The starting design was a 77-residue minibinder that laid two helices against a largely helical face of its target, the large ribosomal subunit protein uL29 from Euryarchaeota. All structures and binding outcomes described here were computed rather than measured.

Target sequence: MTVMKASEIREMDKDKREKTLKNLQYNLIKRRGEISSGGALKNPGEIKEIKRAIARIKTVENELRREGRNQSRTKIRSTSW

Starting binder: PSLLSLSDTEIEDIIYLEVQNQILDEVAEEILDAGIDDEDELDDLIDKKADEAFEQIEREADELIAEAKAAKAALSQ

Predicted structure:
Amino acid sequence: MTVMKASEIREMDKDKREKTLKNLQYNLIKRRGEISSGGALKNPGEIKEIKRAIARIKTVENELRREGRNQSRTKIRSTSW
Amino acid sequence: PSLLSLSDTEIEDIIYLEVQNQILDEVAEEILDAGIDDEDELDDLIDKKADEAFEQIEREADELIAEAKAAKAALSQ
């Protein structure tokens, strides 16, 4: 499975993005529990890709959150250019 | 509920997720402040920052988990 690009995540429905994030976080927690039980890391590349995917979703979420805030506050400065 | 009502696994999972969410929100703001407009460069920066952030997440979560488990054990006596 290829790691999703930030651009693809932006196009996802909010509900799908949240579900994808929860699934990734659950998978990571499950694998972290396997390591804590004294197991060797069985697929370290997969774990790294899960971590990176979570970070991409979080970055897109914060980007969209900024846009909502900025729209509320746009009328203080006059910019003529 | 109290700390006594949580299993050790529940303590680990709750703390890890809270630390992850806090740190990744901070890292996301740093990434967005960089003002990258090329999508491939943005994805590369996110990946680099994620690798670094998860090292910090693991360290901070492990410290808090150990403290919570010790506190739970003390209350159980």
């Amino acid at each position: 499975m290829t790691v999703m690009k930030a651009s693809e995540i932006r196009e996802m429905d909010k509900d799908k993005r949240e579900k994808t994030l929860k699934n990734l976080q659950y998978n990571l927690i499950k694998r972290r529990g396997e390591i804590s039980s004294g197991g060797a890391l069985k697929n370290p590349g997969e774990i790294k890709e899960i971590k990176r995917a979570i970070a991409r979703i979080k970055t897109v979420e914060n980007e969209l959150r900024r846009e909502g805030r900025n729209q509320s506050r746009t009328k203080i400065r006059s910019t003529s250019w | 509920p109290s700390l006594l009502s949580l299993s050790d696994t529940e303590i680990e999972d709750i703390i890890y997720l809270e630390v992850q969410n806090q740190i990744l929100d901070e890292v996301a703001e740093e990434i967005l402040d960089a003002g990258i407009d090329d999508e491939d460069e943005l994805d590369d920066l996110i990946d680099k920052k994620a690798d670094e952030a998860f090292e910090q997440i693991e360290r901070e979560a492990d410290e808090l988990i150990a403290e919570a488990k010790a506190a739970k054990a003390a209350l159980s006596q």

The binder's first helix ran from target Gln25 and Ile29 past Lys58 and Thr59 to Arg66. Its second helix packed against target Ala55 and Lys51 and offered acidic side chains to target Arg10, Arg56, Arg52 and Arg32. Each round made a few swaps in the parent, the best binder so far, and was judged against it.

## Round 1: positions 20, 46 and 54

The swaps were Gln20 to Lys, Ile46 to Trp and Phe54 to Leu. Gln20 had hydrogen-bonded to target Gln25, Ile46 had rested on target Ala55, Arg56 and Thr59, and Phe54 on target Leu28 and Lys51.

Together they were predicted to disfavor complex formation strongly. The variant could not be placed reliably, so its contacts were unknown. Tryptophan may have been too bulky, or lysine repelled by the basic surface.

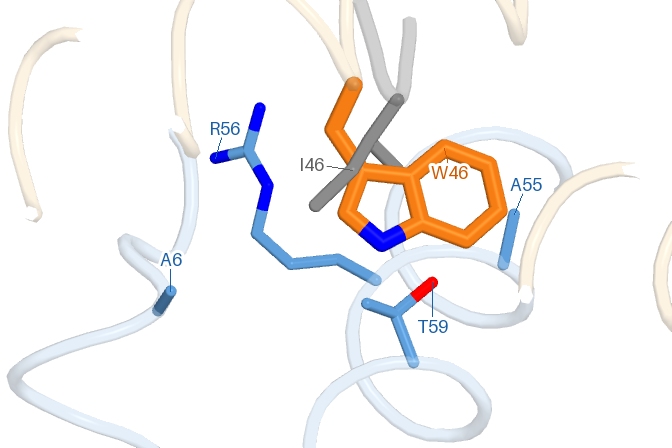
Ile46 to Trp beside target Ala55, Arg56 and Thr59, with the old side chain gray, the new one orange and target residues blue. Only one of the repeated predictions is pictured each time, with dashes for its possible hydrogen bonds; only those that persist from model to model count as bonds in the text.

## Round 2: positions 29, 51 and 54

Glu29 to Thr and Asp51 to Ile replaced the salt-bridge partners of target Arg66 and Arg52. Phe54 to Leu replaced the ring lying on target Leu28 and Lys51.

The model expected binding to fall. Both bridges disappeared, although Thr29 kept a backbone hydrogen bond to Arg66 and Ile51 packed against target Lys48 and Arg52. Leu54 no longer reached Leu28. Lost charge pairing and thinner packing could both have contributed.

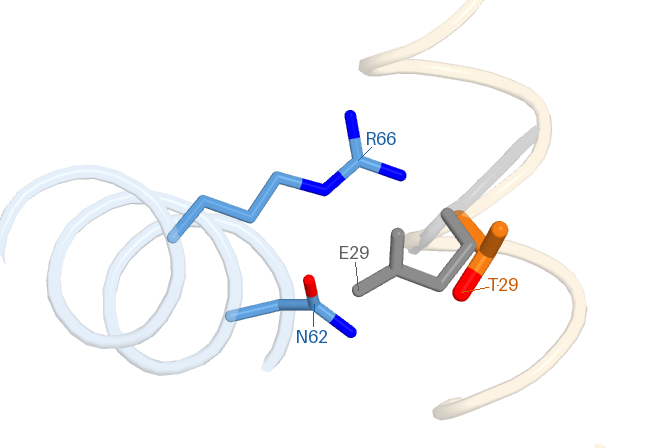
Glu29 to Thr, with target Asn62 and Arg66.

## Round 3: positions 39, 43 and 65

The swaps were Glu39 to Tyr, Asp43 to Glu and Ile65 to Leu. Glu39 had paired with target Arg10, Asp43 had contacted target Lys5, Arg56 and the Ala6 backbone, and Ile65 had grazed target Arg32.

The variant was predicted to associate less readily than the parent. Tyr39 only brushed Arg10, Glu43 lost Arg56, and Leu65 had no lasting contact. The missing Arg10 salt bridge was a plausible cost.

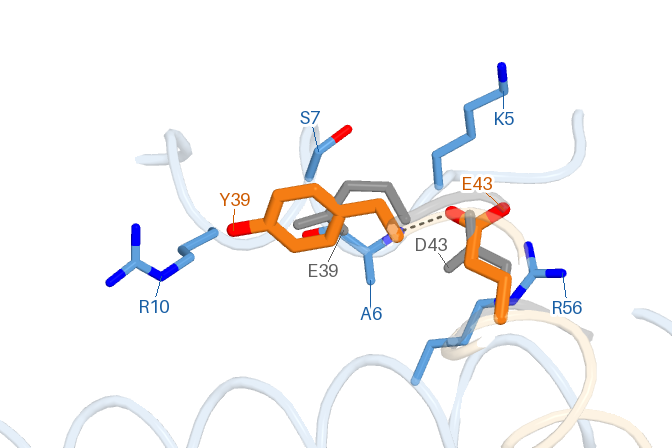
Asp43 to Glu and Glu39 to Tyr, with target Lys5, Ala6, Arg10 and Arg56.

## Round 4: positions 54 and 58

Phe54 to Tyr added a hydroxyl to the ring on target Leu28 and Lys51, while Glu58 to Asp shortened the acid paired with target Arg32.

Our model suggested that recognition was essentially unaffected, and the parent was retained. Tyr54 kept both packing partners, and Asp58 bridged Arg32 and Lys51. Preserving the ring and the charge probably preserved their roles.

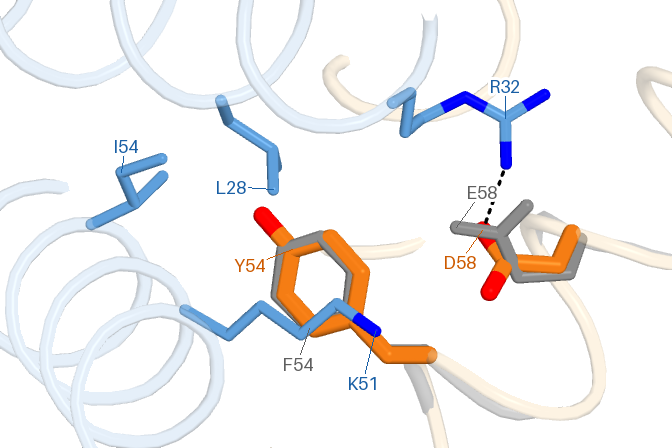
Phe54 to Tyr and Glu58 to Asp, with target Leu28, Arg32 and Lys51.

## Round 5: positions 24, 47 and 61

The swaps were Leu24 to Met, Asp47 to Glu and Ala61 to Glu. Leu24 had leaned on target Lys58, Asp47 had packed against target Arg52 and bridged Arg56, and Ala61 had no regular partner.

The result was a predicted loss of affinity. Yet Met24 added target Ala55, Glu47 bridged both arginines, and Glu61 paired with target Arg32, while binder Asp43 lost Arg56. These contacts did not explain the loss, though longer, flexible side chains can cost more to immobilize.

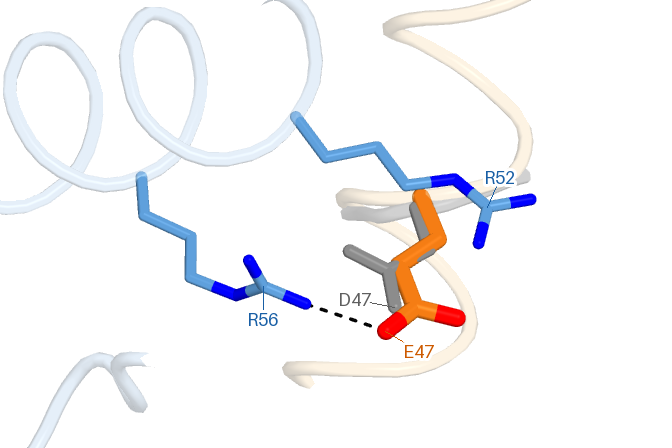
Asp47 to Glu, with target Arg52 and Arg56.

## Round 6: positions 39 and 58

Glu39 to Arg and Glu58 to Gln changed the acids paired with target Arg10 and Arg32, respectively.

The swaps were predicted to disfavor complex formation. Arg39 lay against target Ser7, Gln58 held Arg32 by a neutral hydrogen bond, and binder Asp62 lost its own bridge to Arg32. A less negative binder probably complemented these arginines less well.

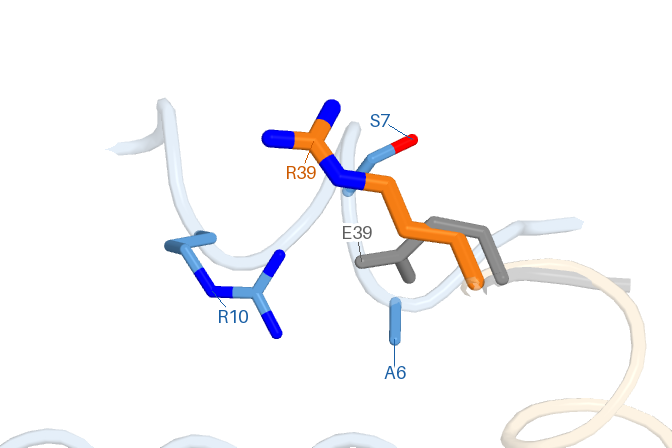
Glu39 to Arg, with target Ala6, Ser7 and Arg10.

## Round 7: positions 47, 54 and 58

The swaps were Asp47 to Trp, Phe54 to Gln and Glu58 to Asp. The old residues had contacted, in turn, target Arg52 and Arg56, Leu28 and Lys51, and Arg32.

The model expected binding to fall sharply. Trp47 kept only Arg52, Gln54 kept only Lys51, and both binder Asp58 and Asp62 came away from Arg32. Since Asp58 had been tolerated in round 4, losing the neighboring ring or the acid at 47 seemed the likelier cause.

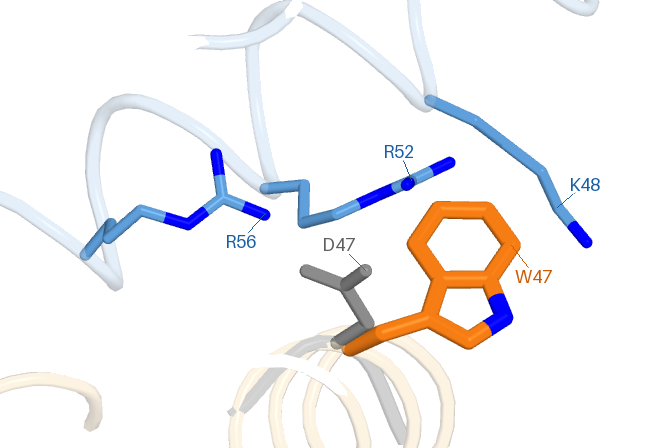
Asp47 to Trp, with target Lys48, Arg52 and Arg56.

## Round 8: positions 29 and 62

Glu29 to Gly and Asp62 to Asn replaced acids that had bridged target Arg66 and Arg32.

The variant was predicted to associate about as readily as the parent, which stayed in place. Gly29 kept the backbone hydrogen bond to Arg66, and Asn62 of the binder only skimmed Arg32. Each arginine had a second acidic partner, binder Asp33 or Glu58, which may have made these bridges dispensable.

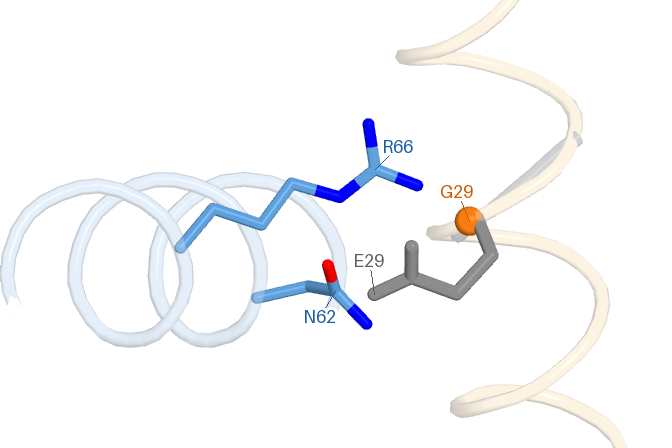
Glu29 to Gly, with target Asn62 and Arg66.

## Round 9: positions 21, 29 and 54

The swaps were Asn21 to Glu, Glu29 to Gln and Phe54 to Tyr. Asn21 had hydrogen-bonded to target Gln25 and Lys58, Glu29 had held target Arg66, and Phe54 had covered target Leu28 and Lys51.

Our model suggested little effect on recognition, and the parent stood. Glu21 took over the Lys58 salt bridge from binder Asp25, Gln29 hydrogen-bonded to target Asn62 and Arg66, and Tyr54 kept only Lys51. The exchanged contacts apparently balanced out.

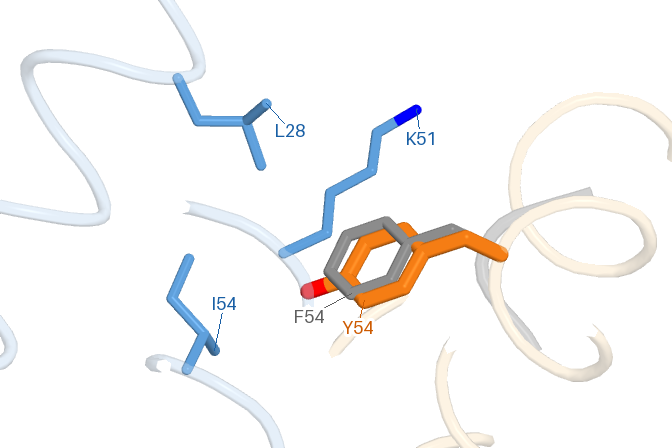
Phe54 to Tyr, with target Leu28, Lys51 and Ile54.

## Round 10: positions 13 and 54

Asp13 to Ala changed a residue resting on target Ile29, and Phe54 to Tyr again changed the ring on target Leu28 and Lys51.

This gave a predicted gain in affinity, and the variant became the parent. Both positions kept their partners, and binder Glu58 added packing against target Arg32. Alanine plausibly suited the nonpolar Ile29 better than a carboxylate, which prefers water. Earlier Tyr54 variants had only matched the parent, hinting at Ala13, but neither swap was tested alone.

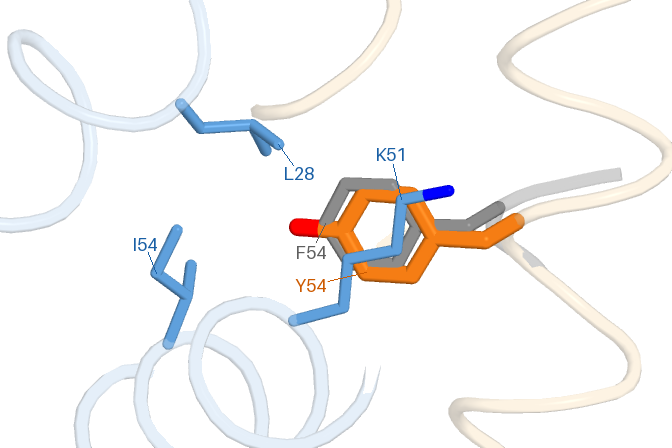
Phe54 to Tyr, with target Leu28, Lys51 and Ile54.

## Round 11: positions 13, 31 and 58

The swaps were Ala13 to Val, Ile31 to Gln and Glu58 to Asp. Ala13 had sat on target Ile29, Ile31 had brushed target Thr59, and Glu58 had bridged target Arg32 and Lys51.

The set was predicted to disfavor complex formation. Val13 kept Ile29, Gln31 hydrogen-bonded to Thr59, and Asp58 retained both bridges but lost the packing on Arg32. The contacts offered little explanation, although valine and aspartate both suit helices less well than the residues they replaced.

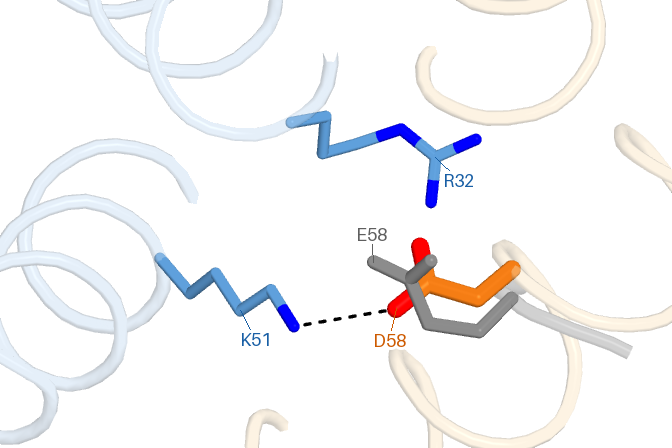
Glu58 to Asp, with target Arg32 and Lys51.

## Round 12: positions 24, 29 and 47

The swaps were Leu24 to Phe, Glu29 to Asn and Asp47 to His. Leu24 had packed against target Ala55 and Lys58, Glu29 had bridged target Arg66, and Asp47 had bridged target Arg56.

The model expected binding to decline. Phe24 kept its partners and Asn29 hydrogen-bonded to target Asn62 and Arg66, but His47 touched only target Arg52. Glu29 had been replaceable before, so the lost Arg56 bridge or the bulk of Phe24 was more suspect.

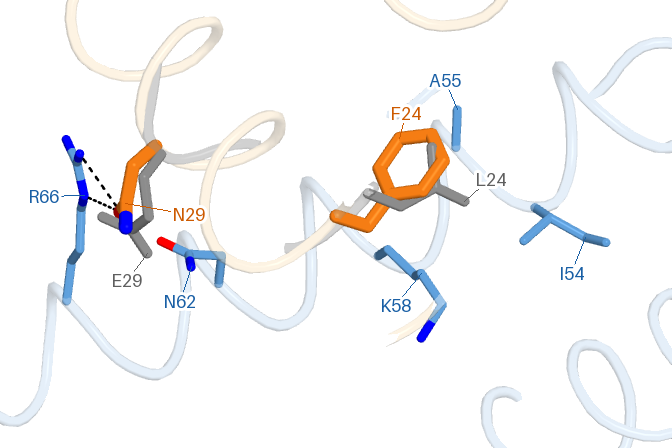
Leu24 to Phe and Glu29 to Asn, with target Ala55, Lys58, Asn62 and Arg66.

## Round 13: positions 17, 20 and 39

The swaps were Leu17 to Val, Gln20 to Phe and Glu39 to Ala. Leu17 had packed against target Gln25, Gln20 had lightly touched target Gln25, Leu28 and Ile54, and Glu39 had paired with target Arg10.

The variant was predicted to associate less readily. Val17 shifted to target Ile29, Phe20 lay against Gln25, and Ala39 had no persistent partner. As in rounds 3 and 6, losing the Arg10 bridge may have mattered.

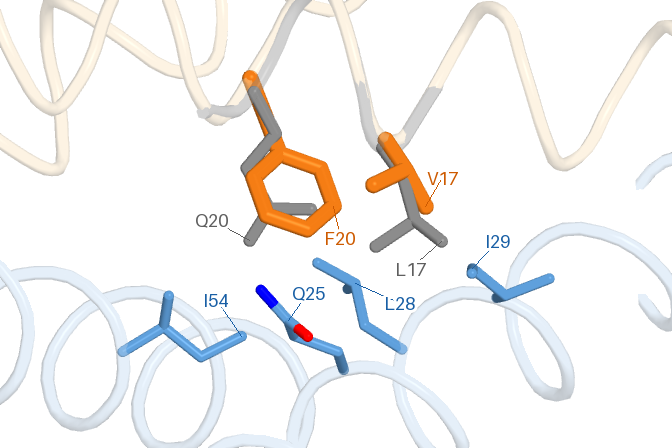
Gln20 to Phe and Leu17 to Val, with target Gln25, Leu28, Ile29 and Ile54.

## Round 14: positions 21 and 42

Asn21 to Phe replaced the hydrogen-bond partner of target Gln25 and Lys58. Leu42 to Ala trimmed a side chain that had grazed target Ala6 and Arg10.

Our model suggested that recognition was about unchanged, so the parent remained. Phe21 packed against Lys58, while Ala42 made no consistent contact. Lysine has a hydrocarbon stem and a charged tip, which may explain why it accommodated such different partners at 21.

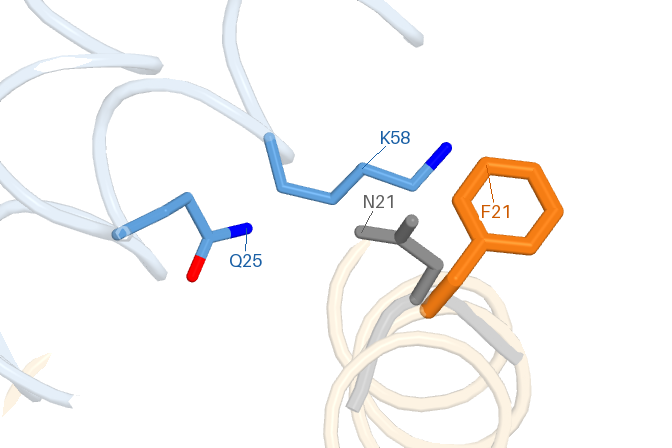
Asn21 to Phe, with target Gln25 and Lys58.

## Round 15: positions 25, 50 and 71

The swaps were Asp25 to Asn, Ala50 to Gly and Ala71 to Arg. Asp25 had bridged target Lys58 and made a backbone hydrogen bond with target Asn62, Ala50 had touched target Arg52, and Ala71 had no regular partner.

Affinity was predicted to rise, and this variant became the parent. Asn25 hydrogen-bonded to target Asn62 without the Lys58 bridge, Gly50 grazed target Ala55, and Arg71 formed no stable contact. Binder Asp47 gained a bridge to Arg52, perhaps given room by glycine. Several other contacts were lost, however, and the cause of the gain remained unclear.

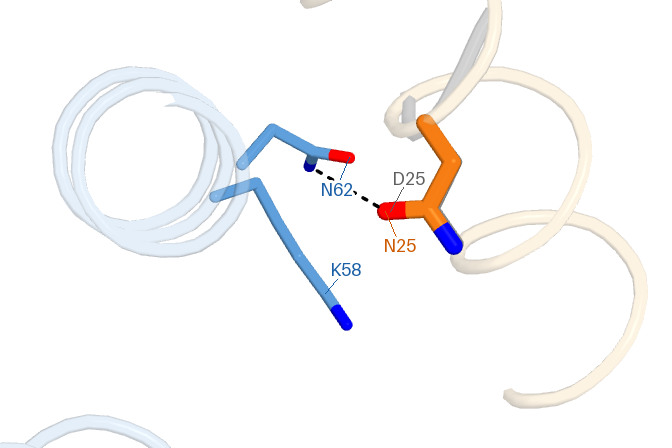
Asp25 to Asn, with target Lys58 and Asn62.

## Round 16: positions 24 and 42

Leu24 to Arg changed the residue on target Ala55 and Lys58, and Leu42 to Asp the one skimming target Ala6 and Arg10.

The pair was predicted to disfavor complex formation strongly. Arg24 kept both partners and Asp42 bridged Arg10, but binder Gln20, Asn21 and Asn25 lost their hydrogen bonds to target Gln25, Lys58 and Asn62, respectively. A positive charge beside Lys58 may have unsettled this stretch of helix.

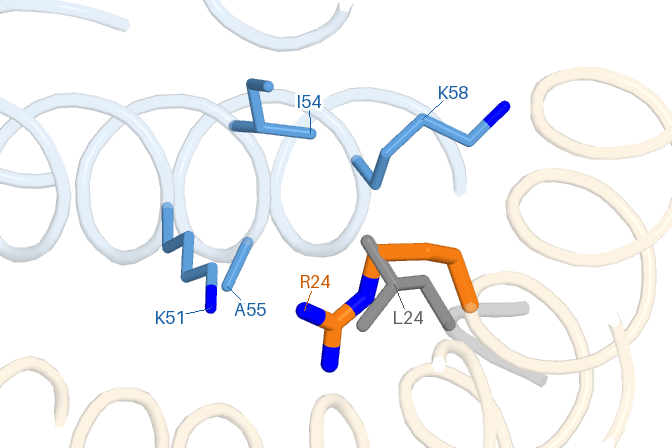
Leu24 to Arg, with target Lys51, Ile54, Ala55 and Lys58.

## Round 17: positions 58 and 65

Glu58 to Tyr replaced the acid bridging target Arg32 and Lys51, and Ile65 to Tyr a residue at the fringe of Arg32.

The model expected binding to weaken. Tyr58 packed against both former partners, while Tyr65 made no lasting contact. Ring packing probably could not make up for the lost salt bridges.

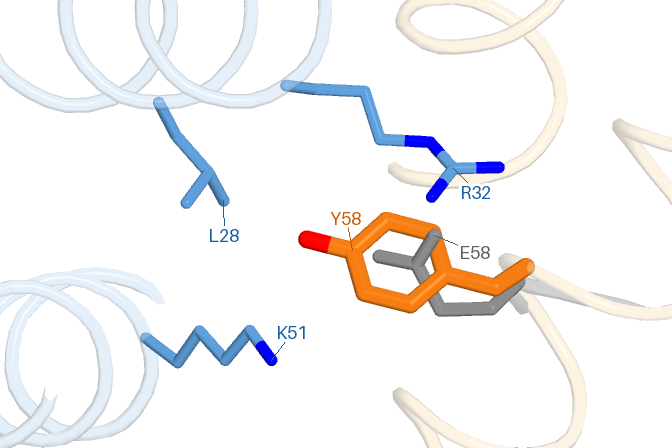
Glu58 to Tyr, with target Leu28, Arg32 and Lys51.

## Round 18: positions 16, 29 and 47

The swaps were Tyr16 to Gln, Glu29 to Ala and Asp47 to Asn. Tyr16 had covered target Leu28 and Arg32, Glu29 had bridged target Arg66, and Asp47 had bridged target Arg52 and Arg56.

The variant was predicted to associate far less readily. Gln16 touched only target Ile29, which binder Ala13 and Leu17 no longer reached. Ala29 kept just the backbone hydrogen bond, and Asn47 gave up both bridges, though it hydrogen-bonded to Arg56. Losing the ring at 16 and the charge at 47 probably mattered most.

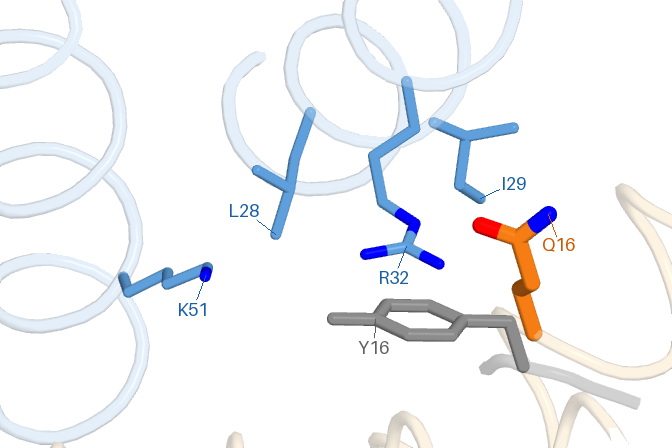
Tyr16 to Gln, with target Leu28, Ile29, Arg32 and Lys51.

## The final design

The best design came from round 15. It carried Asp13 to Ala, Asp25 to Asn, Ala50 to Gly, Phe54 to Tyr and Ala71 to Arg, and was predicted to bind better than the start, with a confidently modelled interface.

Final binder: PSLLSLSDTEIEAIIYLEVQNQILNEVAEEILDAGIDDEDELDDLIDKKGDEAYEQIEREADELIAEAKARKAALSQ

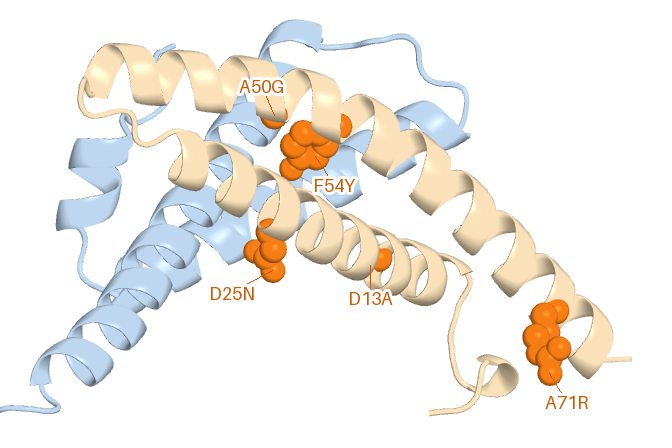
The final complex, with the target pale blue, the binder pale orange and side chains that differ from the start as orange spheres.

Because swaps came in groups, preferences at single positions were inferences. The predictions favored acids at binder positions 39, 47 and 58, facing target Arg10, Arg52 with Arg56, and Arg32 with Lys51. Glutamate at 39 and 58 and aspartate at 47 fared best. Between the charges, they favored aromatic rings at 16 and 54 near target Leu28 and Lys51, alanine at 13 against target Ile29, and medium-sized aliphatic residues at 24 and 46 over target Ala55. Binder Leu32, Asp33 and Asp51 also carried contacts, with little or no testing.

Positions 21, 29 and 62 appeared more forgiving, and a neutral amide served at 25. The predictions argued against positive charges at 20, 24 and 39, tryptophan at 46 or 47, and adding salt bridges at the expense of side chains that already fitted.